# Substitutions in a nanobody designed against a nucleotidyltransferase domain

The starting design is a 118-residue nanobody (VHH), modelled with its CDR2 and CDR3 loops against a polymerase beta nucleotidyltransferase domain-containing protein from Candidatus Atribacteria bacterium RBG_16_35_8. Every structure and binding outcome here is computed, and none is measured. Residues are numbered sequentially along each chain, not by an antibody scheme.

Target: MKATAVYKKREEEILDKIVSLLKEDIKPNRILLFGSRAVGKYNPGSDFDIAVDGKKIDVRRMRELKEKLEEVLGLHKVDIIFLESVDKEFENIILRRGKILYERCT

Starting design: QVQLVESGGGLVQPGGSLRLSCAASGFDFSDYAMNWYRQVPGQGLEWVTSIFITGTTDYADSVKGRFTVSRDNPKSTVSLQMNSLKPEDTGVYYCMAKRYGPDPEEHWGQGTQVTVSS

The predicted pose of the binder on its target:
């Protein structure tokens, strides 16, 4: 297996873990990947930039969530934002350039 | 030409199992979330399960623990393993592919009949 294929498989595994934790913990309407990874212009060390369409959680809960995420992410870093907390222009950029990783169907 | 073709439906006794399959063509399968819906006699269309591009799954409460969805991106197929079938699972099962973003797309199959009866 080539190094590129192994790296892509690992990225998908990391994203699945992120989505699973966020889905259960926050119960969001949508989870999106944005930033360099979403547009394919990234390197192995790039952050995972994640946007949540859902109710913003308080600072204490966010710290607890990030601690759980760090346990599964190893050396990678995740940046989580809530769409309700960003200005309209940035929200539009995320929605245009991002990838939907999860959407609640109920 | 976009096409979704379901197969694997049939008649089965209560408690039995079926495996549905949905073969996709004419689009980049790996960019789409895949969904199963069912039309139950005398009722509207009901969401059953979804599998997203990362492999994350979600299930309606009525099927959780009994049904398992999976996808095979190289083969452009999604499958639904249905165990412990009940008469209330009877219906026409539809495969649906959905892409999000500025140009969202939905594609529907024609459905496959599942009948759970003595």
């Amino acid at each position: 297996m080539k190094a590129t294929a192994v790296y892509k498989k690992r990225e998908e595994e990391i994203l699945d873990k992120i989505v699973s934790l966020l889905k259960e913990d926050i119960k969001p309407n949508r989870i999106l990947l944005f930033g360099s990874r979403a547009v394919g212009k990234y390197n192995p060390g790039s952050d995972f930039d994640i946007a949540v369409d859902g109710k913003k959680i308080d600072v204490r809960r966010m710290r607890e969530l990030k601690e759980k995420l760090e346990e599964v992410l190893g050396l990678h870093k995740v940046d989580i934002i809530f769409l309700e907390s960003v200005d309209k222009e940035f929200e539009n950029i995320i929605l245009r350039r991002g990838k939907i990783l999860y959407e609640r169907c109920t | 030409q976009v096409q979704l073709v379901e197969s694997g439906g049939g008649l089965v006794q209560p408690g039995g199992s079926l495996r549905l399959s949905c073969a996709a063509s004419g689009f980049d399968f790996s960019d789409y979330a895949m969904n199963w819906y069912r039309q139950v006699p005398g009722q509207g269309l009901e969401w059953v399960t979804s599998i997203f591009i990362t492999g994350t799954t979600d299930y309606a409460d009525s099927v959780k623990g009994r049904f398992t969805v999976s996808r095979d991106n190289p083969k452009s197929t999604v499958s639904l393993q249905m165990n412990s079938l009940k008469p209330e699972d009877t219906g026409v099962y539809y495969c649906m592919a959905k892409r999000y973003g500025p140009d969202p797309e939905e594609h529907w199959g024609q459905g496959t009949q599942v009948t759970v009866s003595s």

In CDR2, Phe52 rests on target strand residues Tyr102 and Glu103. Thr56 and Thr57 reach a target helix at Asp16, Val19 and Lys23, while Asp58 forms a salt bridge with target Lys23 and a hydrogen bond with target Tyr102. In CDR3, Lys98 pairs with target Glu103, and Tyr100 lies against target Ile100 and Glu103. Framework Trp47 covers target Cys105 and Thr106.

Each candidate is built from and compared with the best design so far, the incumbent. Substitutions are always in the binder.

Candidate 1. Following Ser50 to Tyr in CDR2, the target is predicted to be bound less well than by the incumbent. The serine only grazes target Cys105, and the variant has no reliable pose. There may be too little room for a ring.

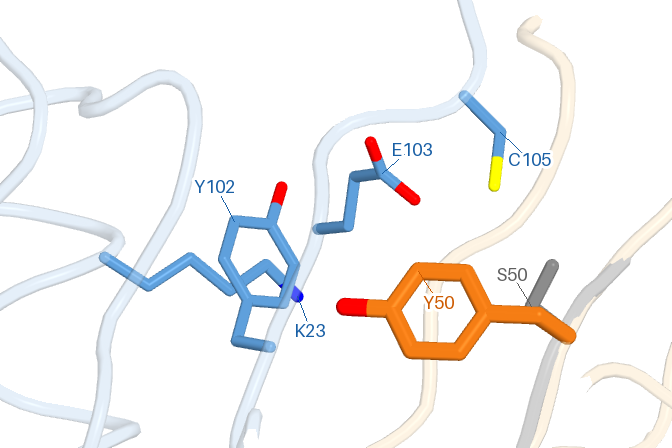
Ser50 to Tyr, overlaid on the earlier pose near target Tyr102, Glu103 and Cys105, with the old side chain gray, the new one orange and target residues blue. The close-ups each come from a single predicted structure, whose polar contacts are dashed; the discussion ignores those that don't recur across predictions.

Candidate 2. The complex with the Asp58 to Asn variant is predicted to be less tight than the incumbent's. The aspartate engages target Lys23 and Tyr102, whereas the variant cannot be placed with confidence. Asparagine is similar in size but neutral, suggesting that the carboxylate matters.

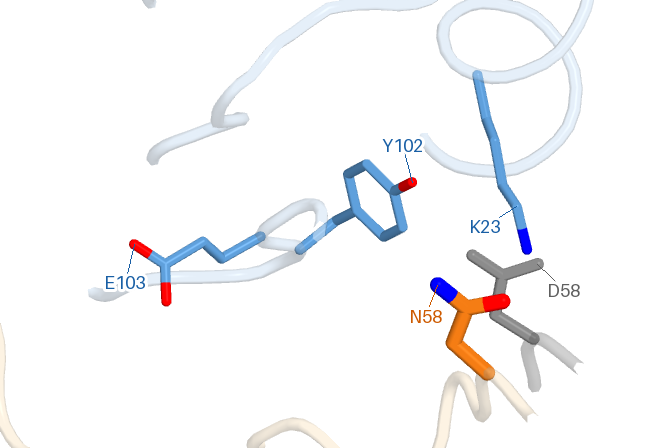
Asp58 to Asn, with target Lys23, Tyr102 and Glu103.

Candidate 3. Ala33 to Thr in CDR1 compares unfavorably with the incumbent in predicted binding. The alanine has no persistent target contact and the variant's pose is uncertain, so contacts do not explain the loss.

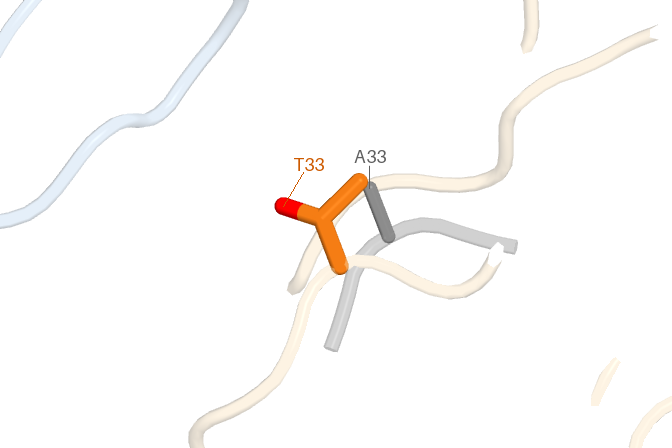
Ala33 to Thr, with no target residue near enough to draw.

Candidate 4. Engineered together into CDR2, Ser50 to Pro, Gly55 to Glu and Asp58 to Glu loosen predicted binding. No dependable pose emerges. Proline restricts the backbone, Glu55 adds negative charge where glycine brushed target Asp16, and Glu58 lengthens the side chain that met target Lys23 and Tyr102. Any of these could be responsible.

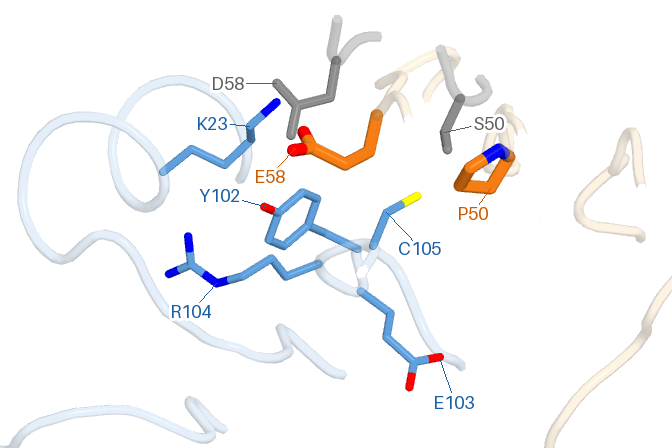
Asp58 to Glu and Ser50 to Pro, with target Lys23, Tyr102, Glu103 and Cys105.

Candidate 5. With Asn35 to Val in CDR1, Thr54 to Ile in CDR2 and Pro102 to Ile in CDR3, predicted affinity rises. Ile54 packs against target Leu15 and Leu101, which threonine scarcely reached. Ile102 turns a glancing contact with target Arg96 into packing and a backbone-to-backbone hydrogen bond, which proline, lacking an amide hydrogen, cannot donate. Position 35 has no lasting contact in either form. The gain cannot be assigned to one substitution, and all three enter the incumbent.

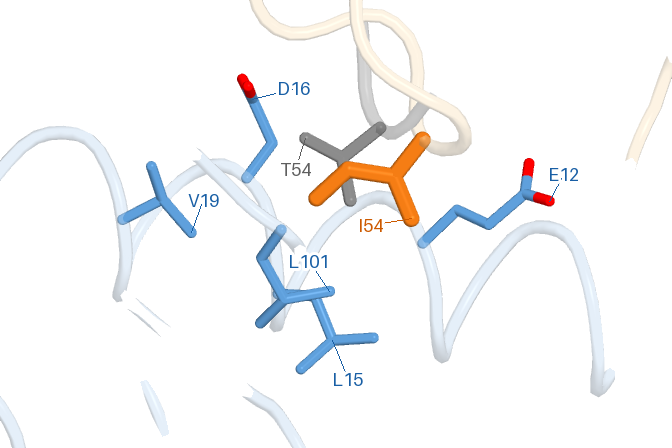
Thr54 to Ile, with target Leu15, Asp16, Val19 and Leu101.

Candidate 6. The predicted affinity conferred by Ser50 to Ile trails the incumbent's by a wide margin. The serine's light touch on target Cys105 gives way to an unresolved pose. Together with the tyrosine result, this suggests that the position needs a small side chain.

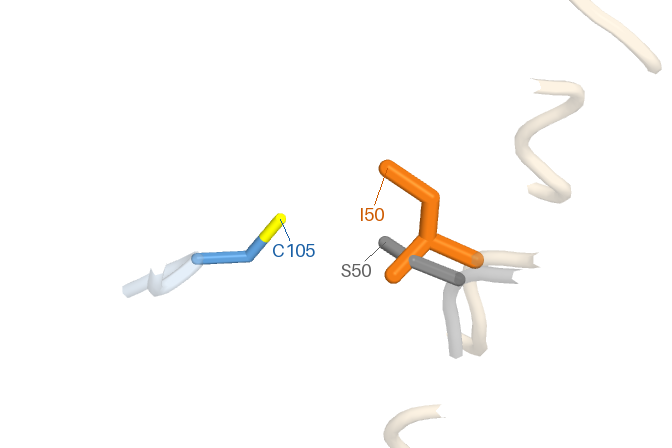
Ser50 to Ile, with target Cys105.

Candidate 7. After Ile53 to Asn in CDR2, the target is expected to be bound less well. Isoleucine packs against target Lys99, but asparagine merely skims target Ile100. Binder Thr56 gains a hydrogen bond to the target Leu101 backbone, while contacts with target Val19, Lys23 and Thr106 disappear. The polar amide probably fits the lysine's hydrocarbon stem poorly.

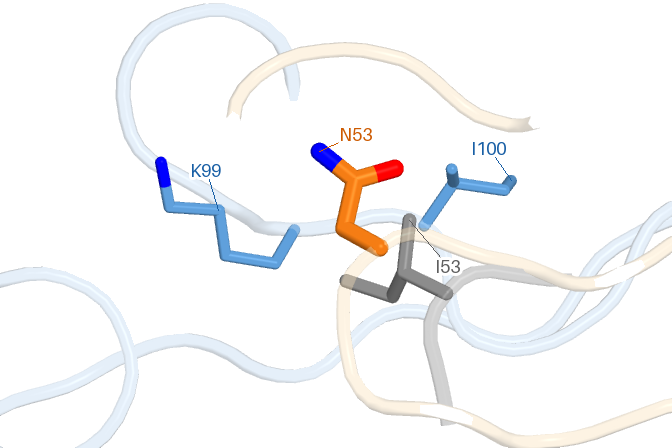
Ile53 to Asn, with target Lys99 and Ile100.

Candidate 8. The Tyr100 to Ser variant in CDR3 forms a much tighter predicted complex and becomes the incumbent. Serine gives up tyrosine's packing and hydrogen bond with target Glu103, keeps contact with target Ile100 and hydrogen-bonds to the target Leu95 backbone. Binder Asp31 gains a salt bridge with target Lys99, and binder Ile53 and Ile54 gain packing on target Leu101 and Asp16, respectively. The contact with target Val19 and the backbone hydrogen bonds involving target Lys23 and Arg96 are lost. Removing the ring plausibly lets the binder settle differently against the strand.

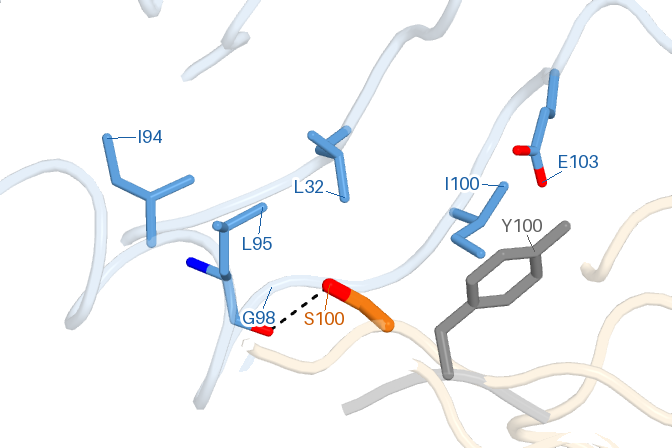
Tyr100 to Ser, with target Leu95, Ile100 and Glu103.

Candidate 9. Gly101 to Pro in CDR3 is about equivalent in predicted binding, and the incumbent stays. Proline trades glycine's backbone hydrogen bond with target Leu95 for packing on target Arg30, Leu32, Leu95 and Ile100. Binder Arg99 gains hydrogen bonds to the target backbone at Ala38 and Arg97, and binder Ile54 reaches target Val19. However, binder Ser100 loses its contacts and binder Ile102 leaves target Asn92. Gains and losses appear to cancel.

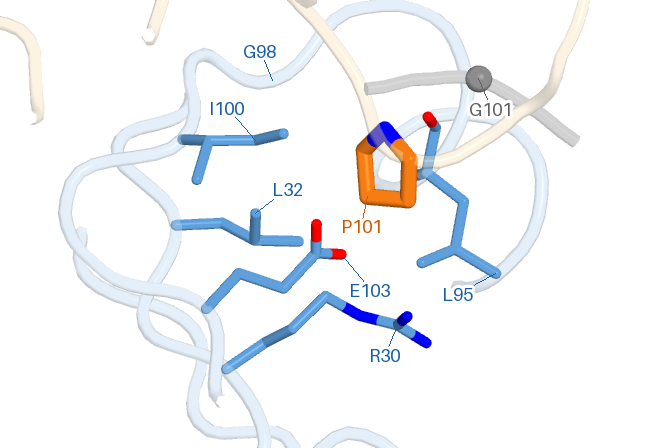
Gly101 to Pro, with target Arg30, Leu32, Leu95 and Ile100.

Candidate 10. Introduced into the incumbent, Ile102 to Leu greatly loosens predicted binding. Isoleucine packs against target Asn92 and Arg96, whereas leucine keeps only Asn92. The two are isomers, so shape seems to matter more than hydrophobicity here.

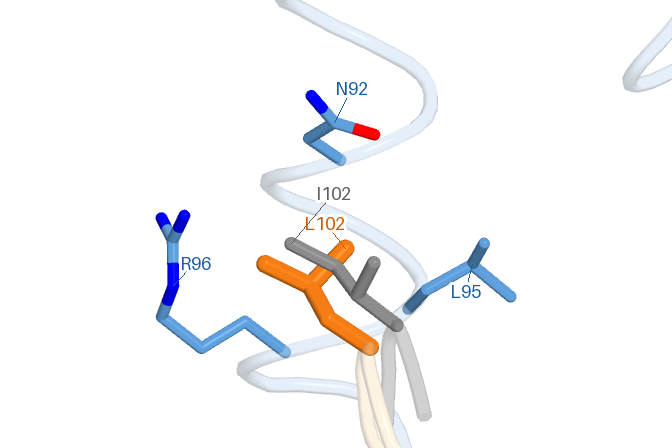
Ile102 to Leu, with target Asn92, Leu95 and Arg96.

Candidate 11. When the binder is modified by Asp58 to Tyr, its predicted affinity falls steeply. By now the aspartate packs and hydrogen-bonds with target Tyr102, without the earlier salt bridge. The variant has no trustworthy pose, and a large neutral ring probably cannot reproduce that compact polar contact.

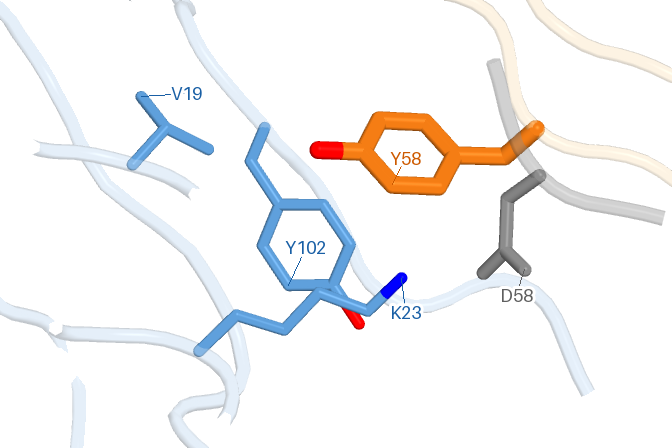
Asp58 to Tyr, with target Val19, Lys23 and Tyr102.

Candidate 12. The affinity computed for Asp58 to Ala lies far below the incumbent's. Alanine loses the hold on target Tyr102 and finds no other partner. Since small, similar-sized and large neutral replacements all lose ground, the carboxylate itself is the likely requirement.

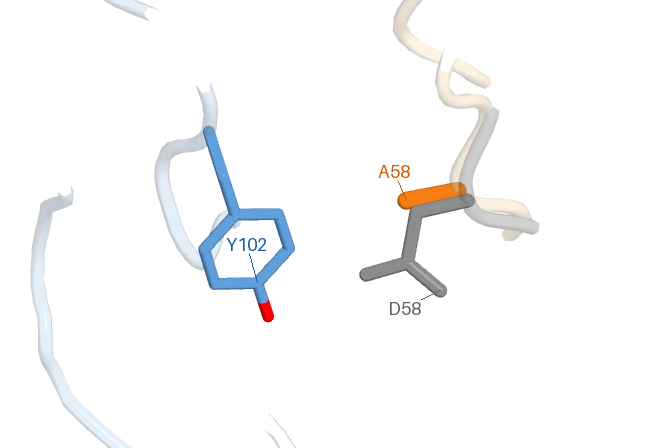
Asp58 to Ala, with target Tyr102.

Candidate 13. Following Asp103 to Thr in CDR3, the target is predicted to be bound better, and the substitution is carried forward. Neither residue touches the target consistently, so contacts leave the gain unexplained. An effect on loop shape or charge is possible.

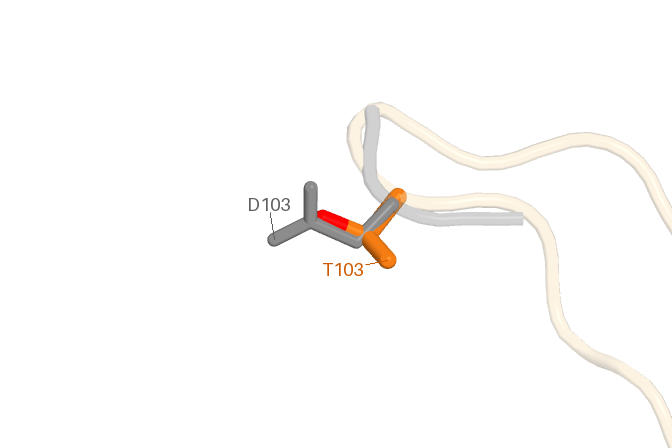
Asp103 to Thr, with no target residue within drawing range.

Candidate 14. The modelled complex with the Ile102 to Trp variant is far less tight than the incumbent's. Tryptophan leaves target Asn92 for Leu95 and Arg96, and binder Lys98 gains packing on target Ile100. These new contacts do not compensate, again suggesting a preference for isoleucine's compact, beta-branched shape.

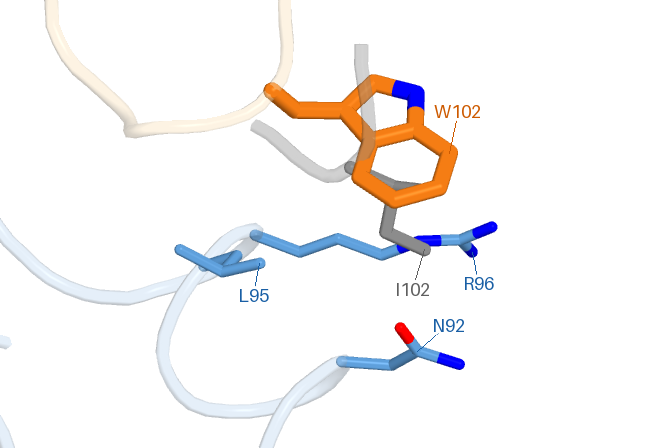
Ile102 to Trp, with target Asn92, Leu95 and Arg96.

Candidate 15. Ile53 to Trp, Arg99 to Val and Ile102 to Gln together give much poorer predicted binding. Trp53 keeps the packing on target Lys99 and Leu101 and adds a hydrogen bond to the target Ile100 backbone. Val99 loses arginine's faint contact with that residue, and Gln102 shifts from target Asn92 to Leu95. Hydrogen bonds to target Asp16 and Lys23 return, but binder Ser100 loses its bond to target Leu95, and packing on target Asp16 and Glu103 is lost. No single cause is isolated.

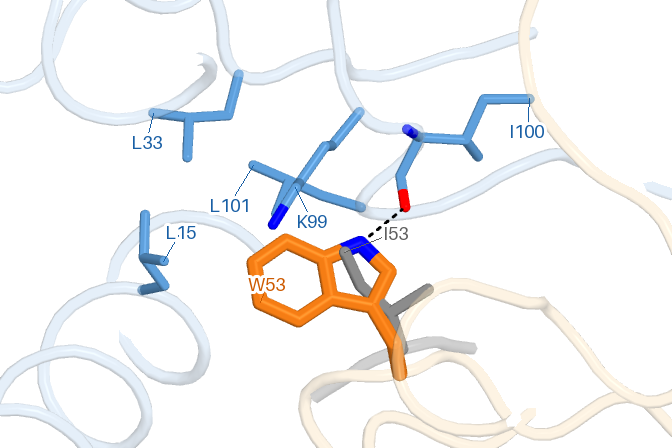
Ile53 to Trp, with target Lys99, Ile100 and Leu101.

Candidate 16. Built into the incumbent, Phe52 to Arg, Ile54 to Tyr and Ser100 to Thr sharply weaken predicted binding. The original residues contact, respectively, the target strand from Ile100 to Glu103, target Leu15 and Asp16, and target Leu95 and Ile100. The variant has no convincing pose, and the three effects cannot be separated.

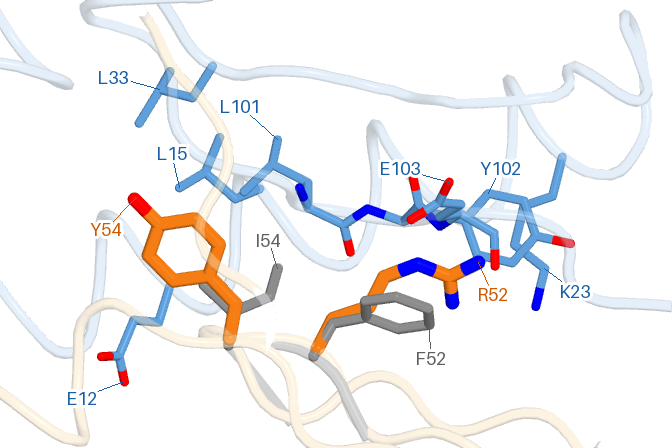
Phe52 to Arg and Ile54 to Tyr, overlaid on the earlier pose, with target Leu15, Leu101, Tyr102 and Glu103.

Candidate 17. With Phe52 to Lys, predicted affinity drops a long way. Phenylalanine lies across target Ile100, Leu101, Tyr102 and Glu103, while the variant cannot be positioned reliably. A flexible, charged chain probably cannot replace that flat nonpolar surface, even with an acidic target residue nearby.

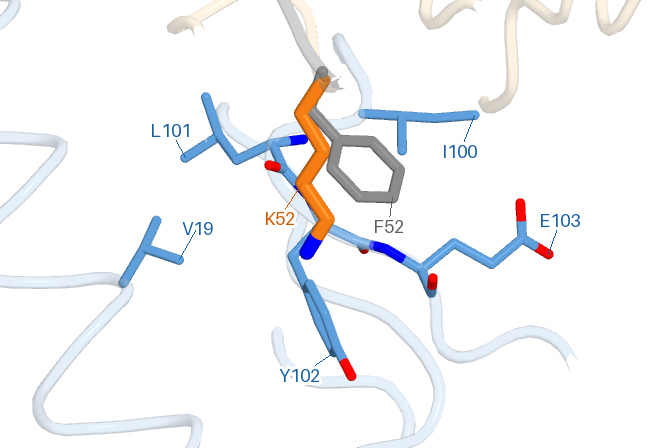
Phe52 to Lys, overlaid on the earlier pose, with target Ile100, Leu101, Tyr102 and Glu103.

The best design overall is candidate 13, which carries Asn35 to Val, Thr54 to Ile, Tyr100 to Ser, Pro102 to Ile and Asp103 to Thr. Its interface is confidently modelled, and it is predicted to bind far better than the starting design.

Final design: QVQLVESGGGLVQPGGSLRLSCAASGFDFSDYAMVWYRQVPGQGLEWVTSIFIIGTTDYADSVKGRFTVSRDNPKSTVSLQMNSLKPEDTGVYYCMAKRSGITPEEHWGQGTQVTVSS

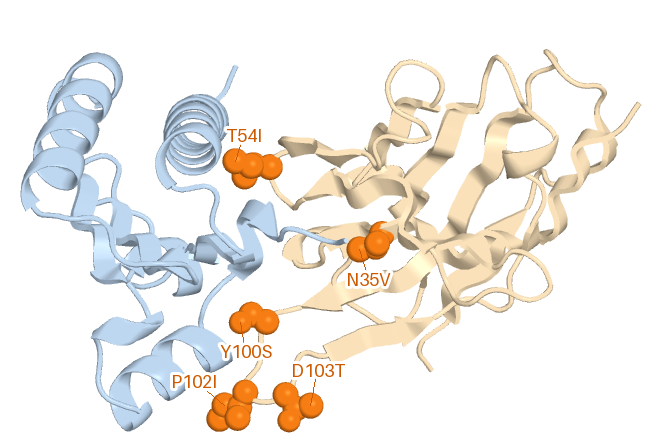
The final complex, with the target pale blue, the binder pale orange and side chains that differ from the start as orange spheres.

The predictions favor a binder that covers the target strand from Lys99 to Glu103 and reaches the helices beside it. In CDR2, they favor an aromatic ring at 52 across the strand, nonpolar side chains at 53 on target Lys99 and Leu101 and at 54 on target Leu15, and aspartate at 58 against target Tyr102. In CDR3, they favor a small serine at 100, which joins the Gly101 backbone in hydrogen-bonding to target Leu95, and isoleucine at 102 against target Asn92. Proline is tolerated at 101, and threonine is preferred to aspartate at 103. Binder Asp31 and Lys98 complement the charges of target Lys99 and Glu103, and binder Trp47 rests on target Cys105, although none of these three is varied.

The predictions argue against bulk at binder position 50 or 100, threonine at 33, lysine at 52, asparagine at 53, loss of the carboxylate at 58, and leucine or tryptophan at 102.